The target is an HU domain-containing protein from Flavobacteriales.

Target sequence: MINFKAVERRNPLLPDDPKKFYPQVKSTGVVDIRMISEELSDASTLNSVDIRAVLFGLEKSLLKYLREGYIVKFGDLGTFRPSLRGTGAETADELTASSVKKIRIIFSPSPILKHTVATAVVKKIQAS

Starting binder, the first reference: SEELRRYRRFGAREVRRQARERGQNDIPPDFIVLLGAAAVEAALADPRYGPSRPDVERGIRHHAAVALEIVRLLSQ

In silico complex, binder last:
Amino acid sequence: MINFKAVERRNPLLPDDPKKFYPQVKSTGVVDIRMISEELSDASTLNSVDIRAVLFGLEKSLLKYLREGYIVKFGDLGTFRPSLRGTGAETADELTASSVKKIRIIFSPSPILKHTVATAVVKKIQAS
Amino acid sequence: SEELRRYRRFGAREVRRQARERGQNDIPPDFIVLLGAAAVEAALADPRYGPSRPDVERGIRHHAAVALEIVRLLSQ
């Protein structure tokens, strides 16, 4: 269940138009690897230290592969890839590493991830 | 590094071998590679296993089993 609250917004380009209300997600909370590890440990014969070591290992592996220029397919979640931004050059020979101004990370959600989240029940919460 | 790449190859082979042995034959090949890499990083960070190649490989085998059990639990 995804909770939301109504948020009043005005179109700054049309200040005479009436304000409208839009849904804004109200976070249910934060879950981290430690919490996931404890839940899995409670459901199994594995201790949470071993589970956490593998989950952190997965996180570290993802970071290392991306820094090495790989596209990482992350199971049913989607793909991560590095992306470059920079200045153009008139010829290919004039393009150098110094032309690269930013390195970005692009995540492309899988169809399964998108469907799973898109079918979530939404619930409006009352303003306090 | 070349040593990390060697361990990553070992990890992927070990996860694949253990998955077959356990009857977990529905894990995507790309995910087997990631599970193997995760087992390598877990082994390298695990103080129970020393830095020698045989010790690290022993740690990789241990964490490969942990990784596959996690996958099994999440598939229930």
């Amino acid at each position: 269940m995804i909770n939301f609250k109504a948020v009043e917004r005005r179109n700054p380009l049309l200040p005479d138009d009436p304000k409208k209300f839009y849904p804004q997600v109200k976070s249910t909370g934060v879950v981290d690897i430690r919490m996931i590890s404890e839940e899995l440990s409670d459901a199994s014969t594995l201790n949470s230290v071993d589970i956490r070591a593998v989950l952190f290992g997965l996180e570290k592996s993802l970071l290392k592969y991306l820094r090495e220029g790989y596209i990482v397919k992350f199971g049913d979640l989607g793909t991560f890839r590095p992306s470059l931004r920079g200045t153009g050059a008139e010829t290919a020979d004039e393009l150098t590493a110094s032309s690269v101004k930013k390195i970005r990370i692009i995540f492309s959600p899988s169809p399964i991830l998108k469907h799973t989240v898109a079918t979530a029940v939404v619930k409006k919460i009352q303003a306090s | 590094s070349e040593e990390l790449r060697r361990y990553r190859r070992f990890g992927a082979r070990e996860v694949r071998r253990q998955a077959r042995e356990r009857g977990q034959n529905d894990i995507p090949p790309d995910f087997i590679v990631l599970l193997g890499a995760a087992a390598v990083e877990a082994a390298l960070a695990d103080p129970r296993y020393g830095p020698s190649r045989p010790d690290v490989e022993r740690g990789i085998r241990h964490h490969a089993a942990v990784a596959l059990e996690i996958v099994r639990l999440l598939s229930q």

All structures and effects here are computed, not measured, with each outcome resting on a model's rating of the interface.

Binder Leu34, in helix 2, packs against target Tyr65, Val72 and Phe74. Is Leu34 to Val bad news for binding? Yes, predicted binding suffers badly. The mutant has no reliable placement on the target, perhaps because the shorter, branched valine cannot fill this hydrophobic patch.

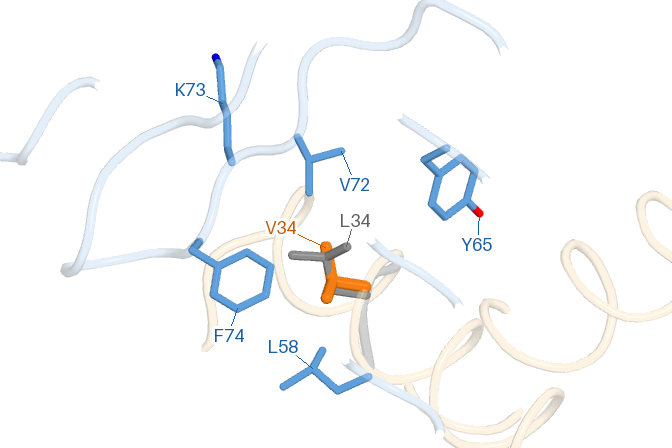
Binder Leu34 to Val near target Tyr65, Val72 and Phe74, with the old side chain gray, the new one orange and target residues blue. Here and below, any dashes link polar atoms that lie close in one sampled model; the text counts only contacts that most of the models share.

With Leu34 to Asp at that same patch, does the binder hold on as well as the reference? No, its modelled hold is far weaker. Again no trustworthy complex emerges. Aspartate probably combines insufficient reach with the cost of burying a charge.

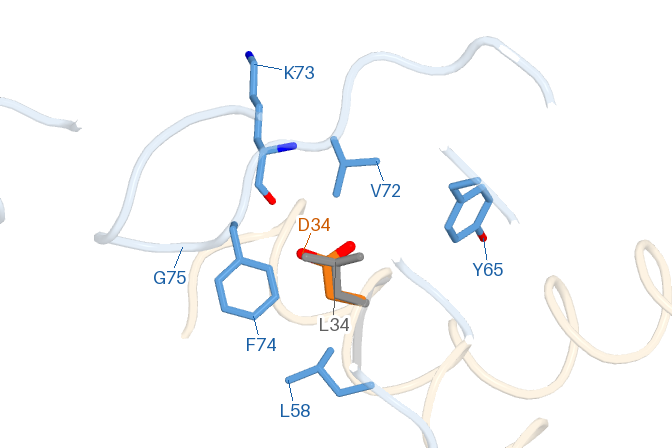
Binder Leu34 to Asp, overlaid on the reference pose, near target Tyr65, Val72 and Phe74.

Binder Glu41, in helix 2, lies against target Gly57 and forms salt bridges with target Lys60 and Lys64. Is Glu41 to Gln worth pursuing? Not for predicted binding, which is about unchanged. Glutamine keeps only the Gly57 contact, while binder Arg8 now meets target Lys64. The salt bridges appear dispensable.

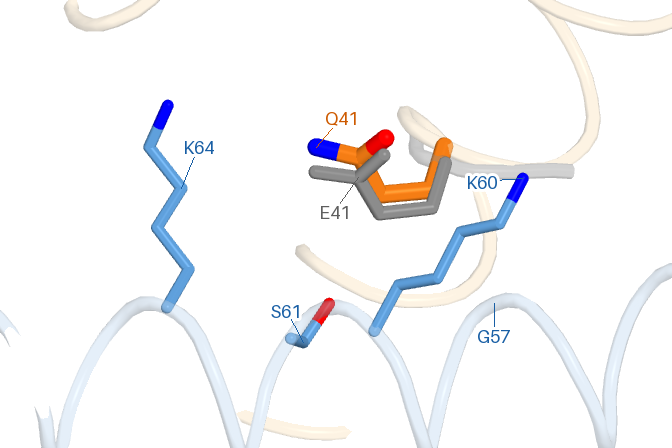
Binder Glu41 to Gln near target Gly57, Lys60 and Lys64.

Binder Ile70, in helix 3, rests on target Ile51 and Val54. Does Ile70 to Glu disrupt association? Yes, severely, in the prediction. The model cannot settle on a bound arrangement, likely because these oily neighbours offer a carboxylate nothing to replace its water.

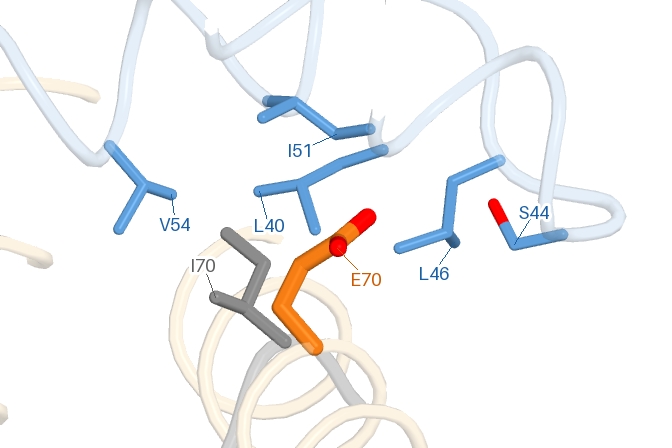
Binder Ile70 to Glu, overlaid on the reference pose, near target Ile51 and Val54.

Binder Glu41 still pairs with target Lys60 and Lys64 in the reference. Does Glu41 to Lys make a better or a worse binder? A far worse one, as computed, with no dependable docking. Since neutral glutamine is tolerated, repulsion from the target lysines is the likely cause.

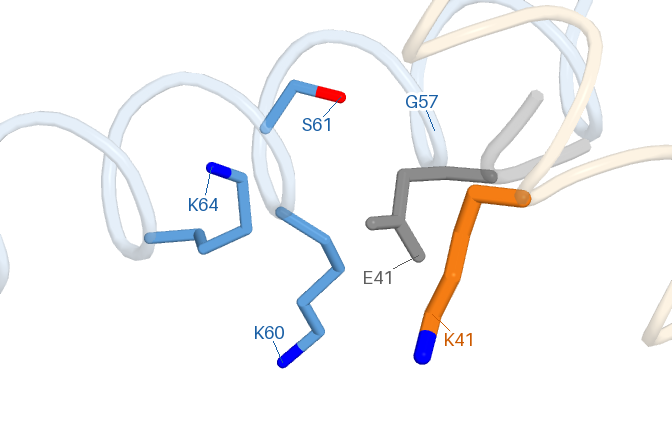
Binder Glu41 to Lys near target Lys60 and Lys64.

Binder Ala38, in helix 2, sits against target Gly57 and Leu58. Does Ala38 to Phe spell trouble? Yes, expected binding falls steeply. The binder's position becomes uncertain. Alanine facing glycine lets helices approach closely, and a ring probably wedges them apart.

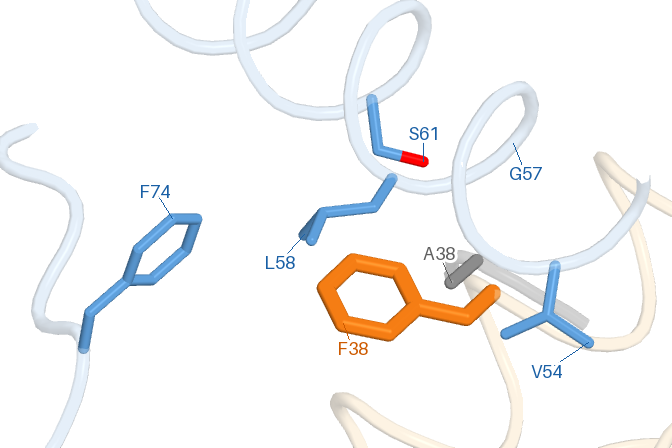
Binder Ala38 to Phe near target Gly57 and Leu58.

Binder Ala42, a turn further along, touches target Ala53 and Val54. Does the Ala42 to Thr mutant keep its grip? No, it is predicted to hold less well. Threonine retains those contacts and hydrogen-bonds to the Ala53 backbone, but binder Glu41 loses its salt bridge to target Lys60, and binder His62 its hydrogen bond to target Asp50. The added bulk may shift a tight fit.

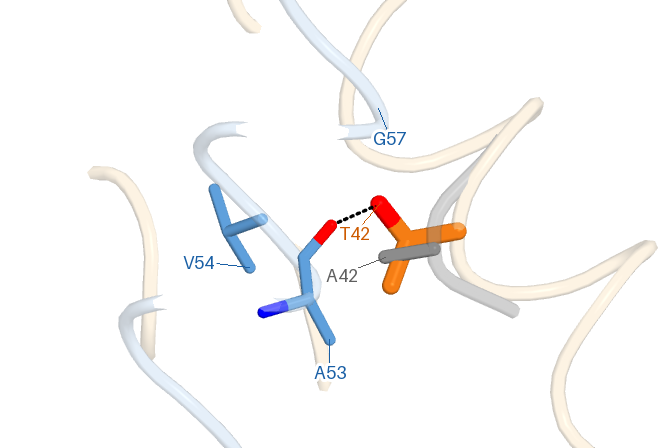
Binder Ala42 to Thr near target Ala53 and Val54.

Binder Leu74, near the end of helix 3, contacts target Leu40. Is Leu74 to Phe worth taking further? Not for binding, which is modelled as about the same. Phenylalanine also leans on Leu40, suggesting room for either hydrophobic shape. The reference keeps leucine.

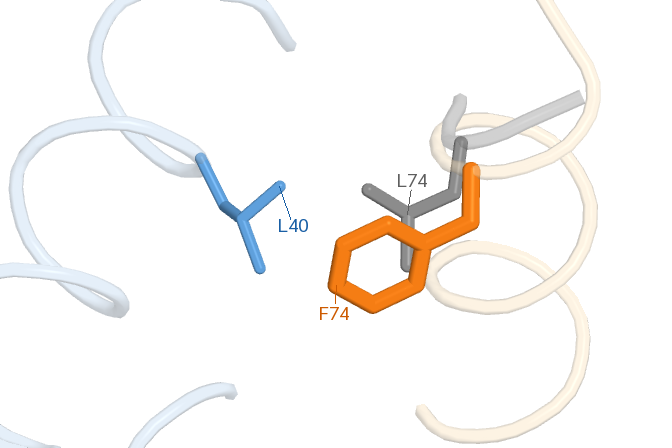
Binder Leu74 to Phe beside target Leu40.

Binder Ala65, in helix 3, has no consistent contact with the target. Does Ala65 to Pro disturb association? No, predicted association improves, and this mutant becomes the reference. Proline makes no lasting contact either, but binder Ile70 now reaches target Leu40, and binder Asp46 no longer sits near the like-charged target Asp50. Proline may bend the helix usefully, though the contacts do not establish this.

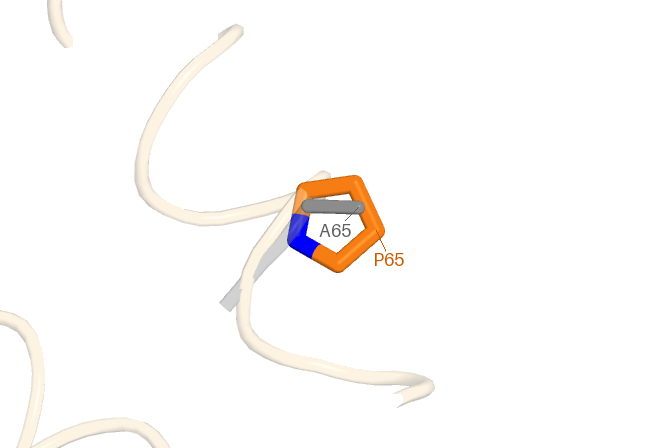
Binder Ala65 to Pro, with no target residue close enough to show.

Binder Phe31, in helix 2, lies on target Gly75. Is the binder better or worse for Phe31 to Thr? Worse, by prediction. Threonine loses touch with the target, and binder Asp30 loses its salt bridge to target Lys73. The broad ring probably covers the backbone that glycine leaves exposed, steadying this end.

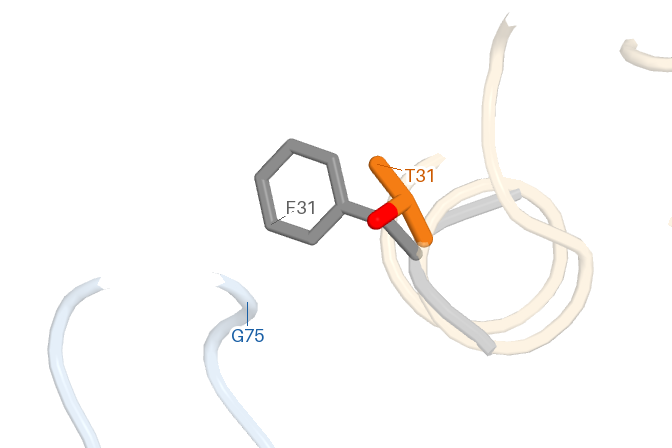
Binder Phe31 to Thr near target Gly75.

Binder Arg48, in the loop between helices 2 and 3, forms a salt bridge with target Asp50. Is Arg48 to Phe bad for binding? Yes, computed binding drops. The ring finds no steady partner, and although binder Leu34 gains target Leu58, binder Ala38 loses a backbone hydrogen bond to target Ser61. This loop may prefer a polar side chain.

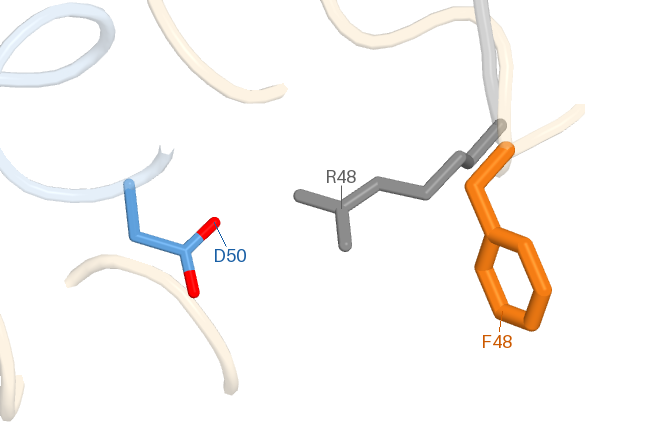
Binder Arg48 to Phe near target Asp50.

Binder Arg8, in helix 1, packs against target Tyr65 and pairs with target Glu68. Does Arg8 to Ile hold on as firmly as the reference? No, the modelled hold weakens. Isoleucine only grazes target Lys64 and Tyr65, and helix 2 contacts rearrange. Arginine's length and charge both seem useful here.

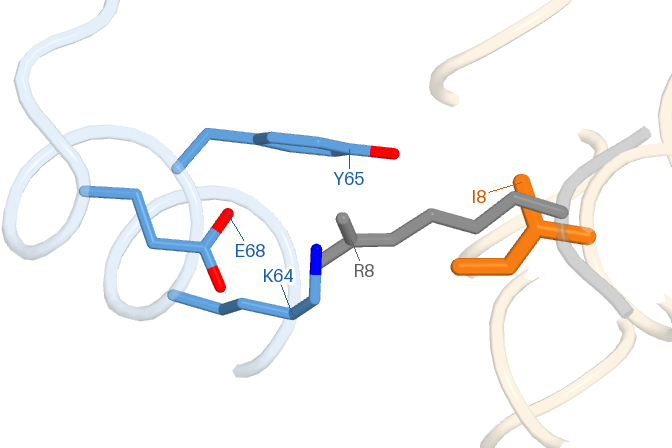
Binder Arg8 to Ile near target Lys64, Tyr65 and Glu68.

Back at binder Ala42, facing target Ala53 and Val54, is Ala42 to Leu worth pursuing? No, it is expected to bind far worse. No convincing complex forms. Together with the threonine result, this suggests that space is too tight even for a larger hydrophobic group.

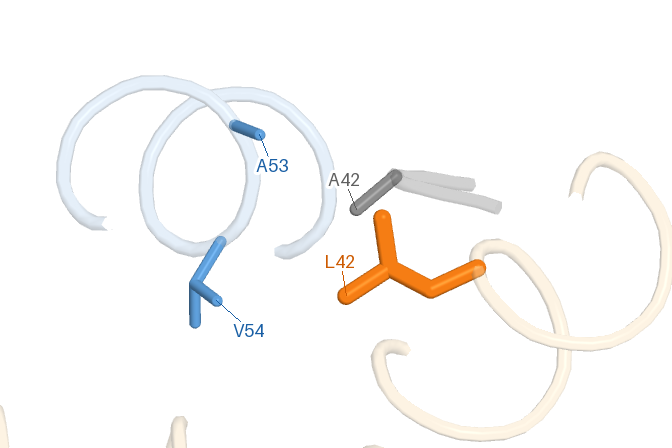
Binder Ala42 to Leu near target Ala53 and Val54.

Binder Ile70 now nestles among target Leu40, Ile51, Val54 and Leu55. Does Ile70 to Trp upset association? Yes, predicted association is heavily disrupted. The model finds no secure fit, probably because tryptophan overfills the pocket. Size appears to matter here as well as oiliness.

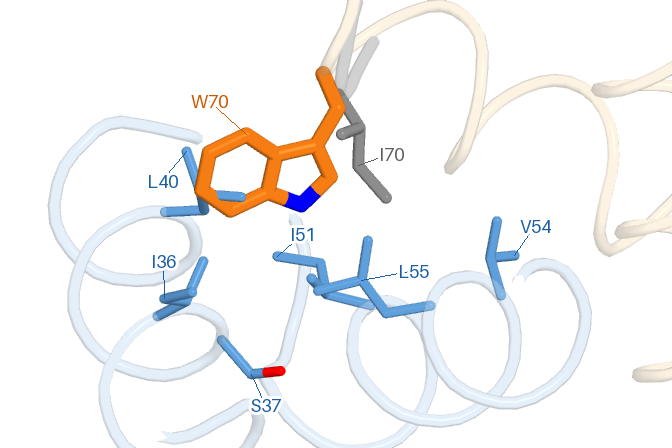
Binder Ile70 to Trp, overlaid on the reference pose, near target Leu40, Ile51, Val54 and Leu55.

Binder Glu41 currently touches target Gly57, Lys60 and Ser61 and pairs with target Lys64. Does Glu41 to Pro give a better or a worse binder? A much worse one, in the model. Proline keeps only Gly57, and binder Arg8 leaves target Tyr65 and Glu68 for the like-charged Lys64. Glutamine sheds similar contacts harmlessly, so proline probably distorts helix 2.

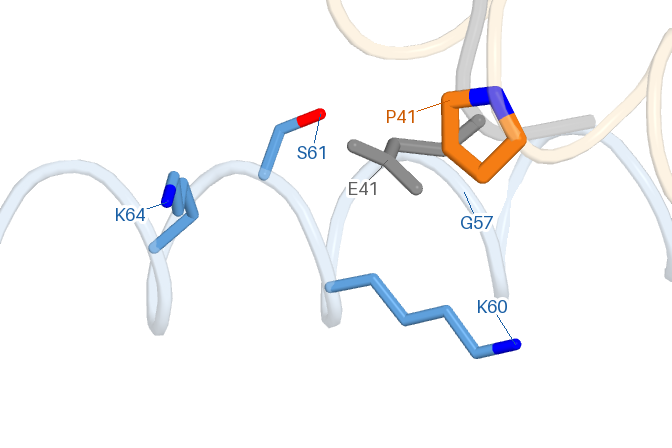
Binder Glu41 to Pro near target Gly57, Lys60, Ser61 and Lys64.

Binder Leu4, in helix 1, just brushes target Lys64 and Glu68. Is Leu4 to Ile unwelcome news? No, predicted binding hardly moves, and the reference stands. Isoleucine makes no stable contact, while binder Phe31 picks up target Phe74. This fringe position seems to contribute little.

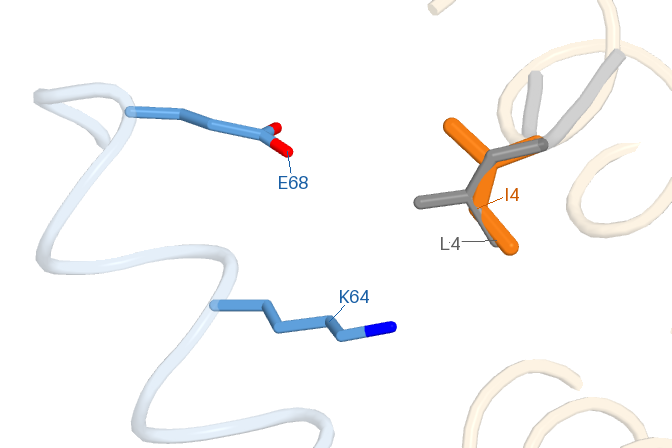
Binder Leu4 to Ile near target Lys64 and Glu68.

Binder His63, in helix 3, touches target Val54. Does the His63 to Phe mutant hold on equally well? Yes, and it is predicted to hold better, becoming the reference with Pro65 retained. Phenylalanine spreads across target Asp50, Ala53 and Val54. Its less polar ring likely covers this surface more effectively.

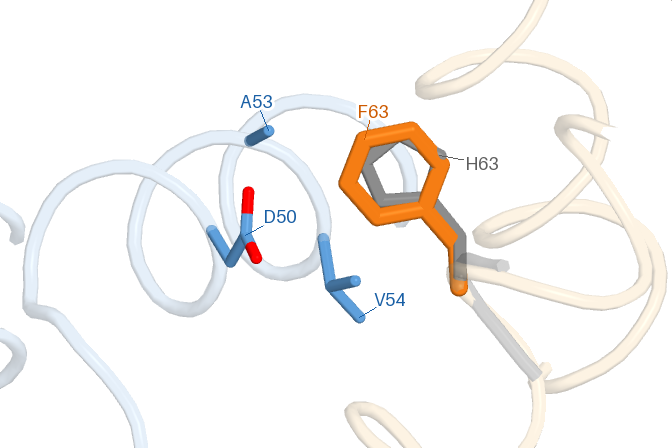
Binder His63 to Phe near target Asp50, Ala53 and Val54.

Binder Ala67, in helix 3, only skims target Val54. Does Ala67 to Glu merit pursuing? No, computed binding is far worse. No reliable bound position remains. Despite alanine's faint contact, glutamate probably forces bulk and charge into a close, hydrophobic space.

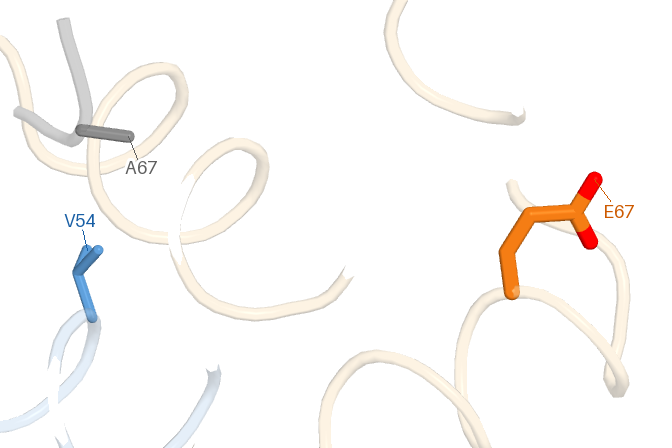
Binder Ala67 to Glu, overlaid on the reference pose, near target Val54.

Binder Arg48 still pairs with target Asp50. Does Arg48 to Glu disrupt association? No, predicted association is essentially unaffected, and the reference keeps arginine. Glutamate makes no regular target contact, so the salt bridge appears optional. The setback with phenylalanine more likely reflects a hydrophobic ring in this loop.

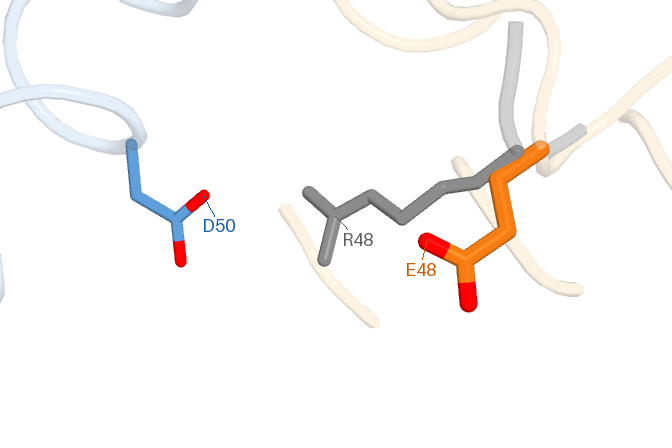
Binder Arg48 to Glu near target Asp50.

The best design carries Ala65 to Pro and His63 to Phe. It has a confidently modelled interface and is predicted to bind far better than the start.

Final binder sequence: SEELRRYRRFGAREVRRQARERGQNDIPPDFIVLLGAAAVEAALADPRYGPSRPDVERGIRHFAPVALEIVRLLSQ

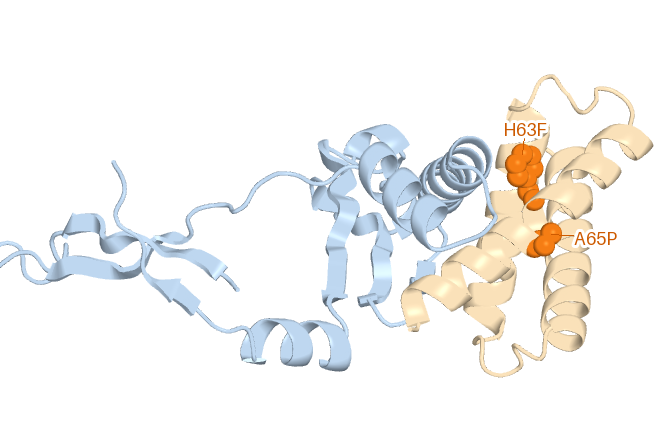
The final complex, with the target pale blue, the binder pale orange and side chains that differ from the start as orange spheres.

Against this target, the predictions favor closely fitted hydrophobic side chains. Binder Leu34 suits the patch at target Tyr65, Val72 and Phe74, and binder Ile70 the pocket at target Leu40, Ile51, Val54 and Leu55. Aromatic rings suit binder position 31, over target Gly75, and position 63, over target Ala53 and Val54. Binder positions 38, 42 and 67 do best as small alanines, and proline helps at 65, apparently indirectly.

Among polar positions, the predictions favor binder Arg8 beside target Tyr65 and Glu68, glutamate or glutamine at binder position 41, and a polar residue of either charge at 48. Binder positions 4 and 74 accept the conservative swaps tried. They argue against charge in the hydrophobic patches, shrinking binder residues 31 or 34, enlarging 38, 42, 67 or 70, lysine or proline at 41, and phenylalanine at 48.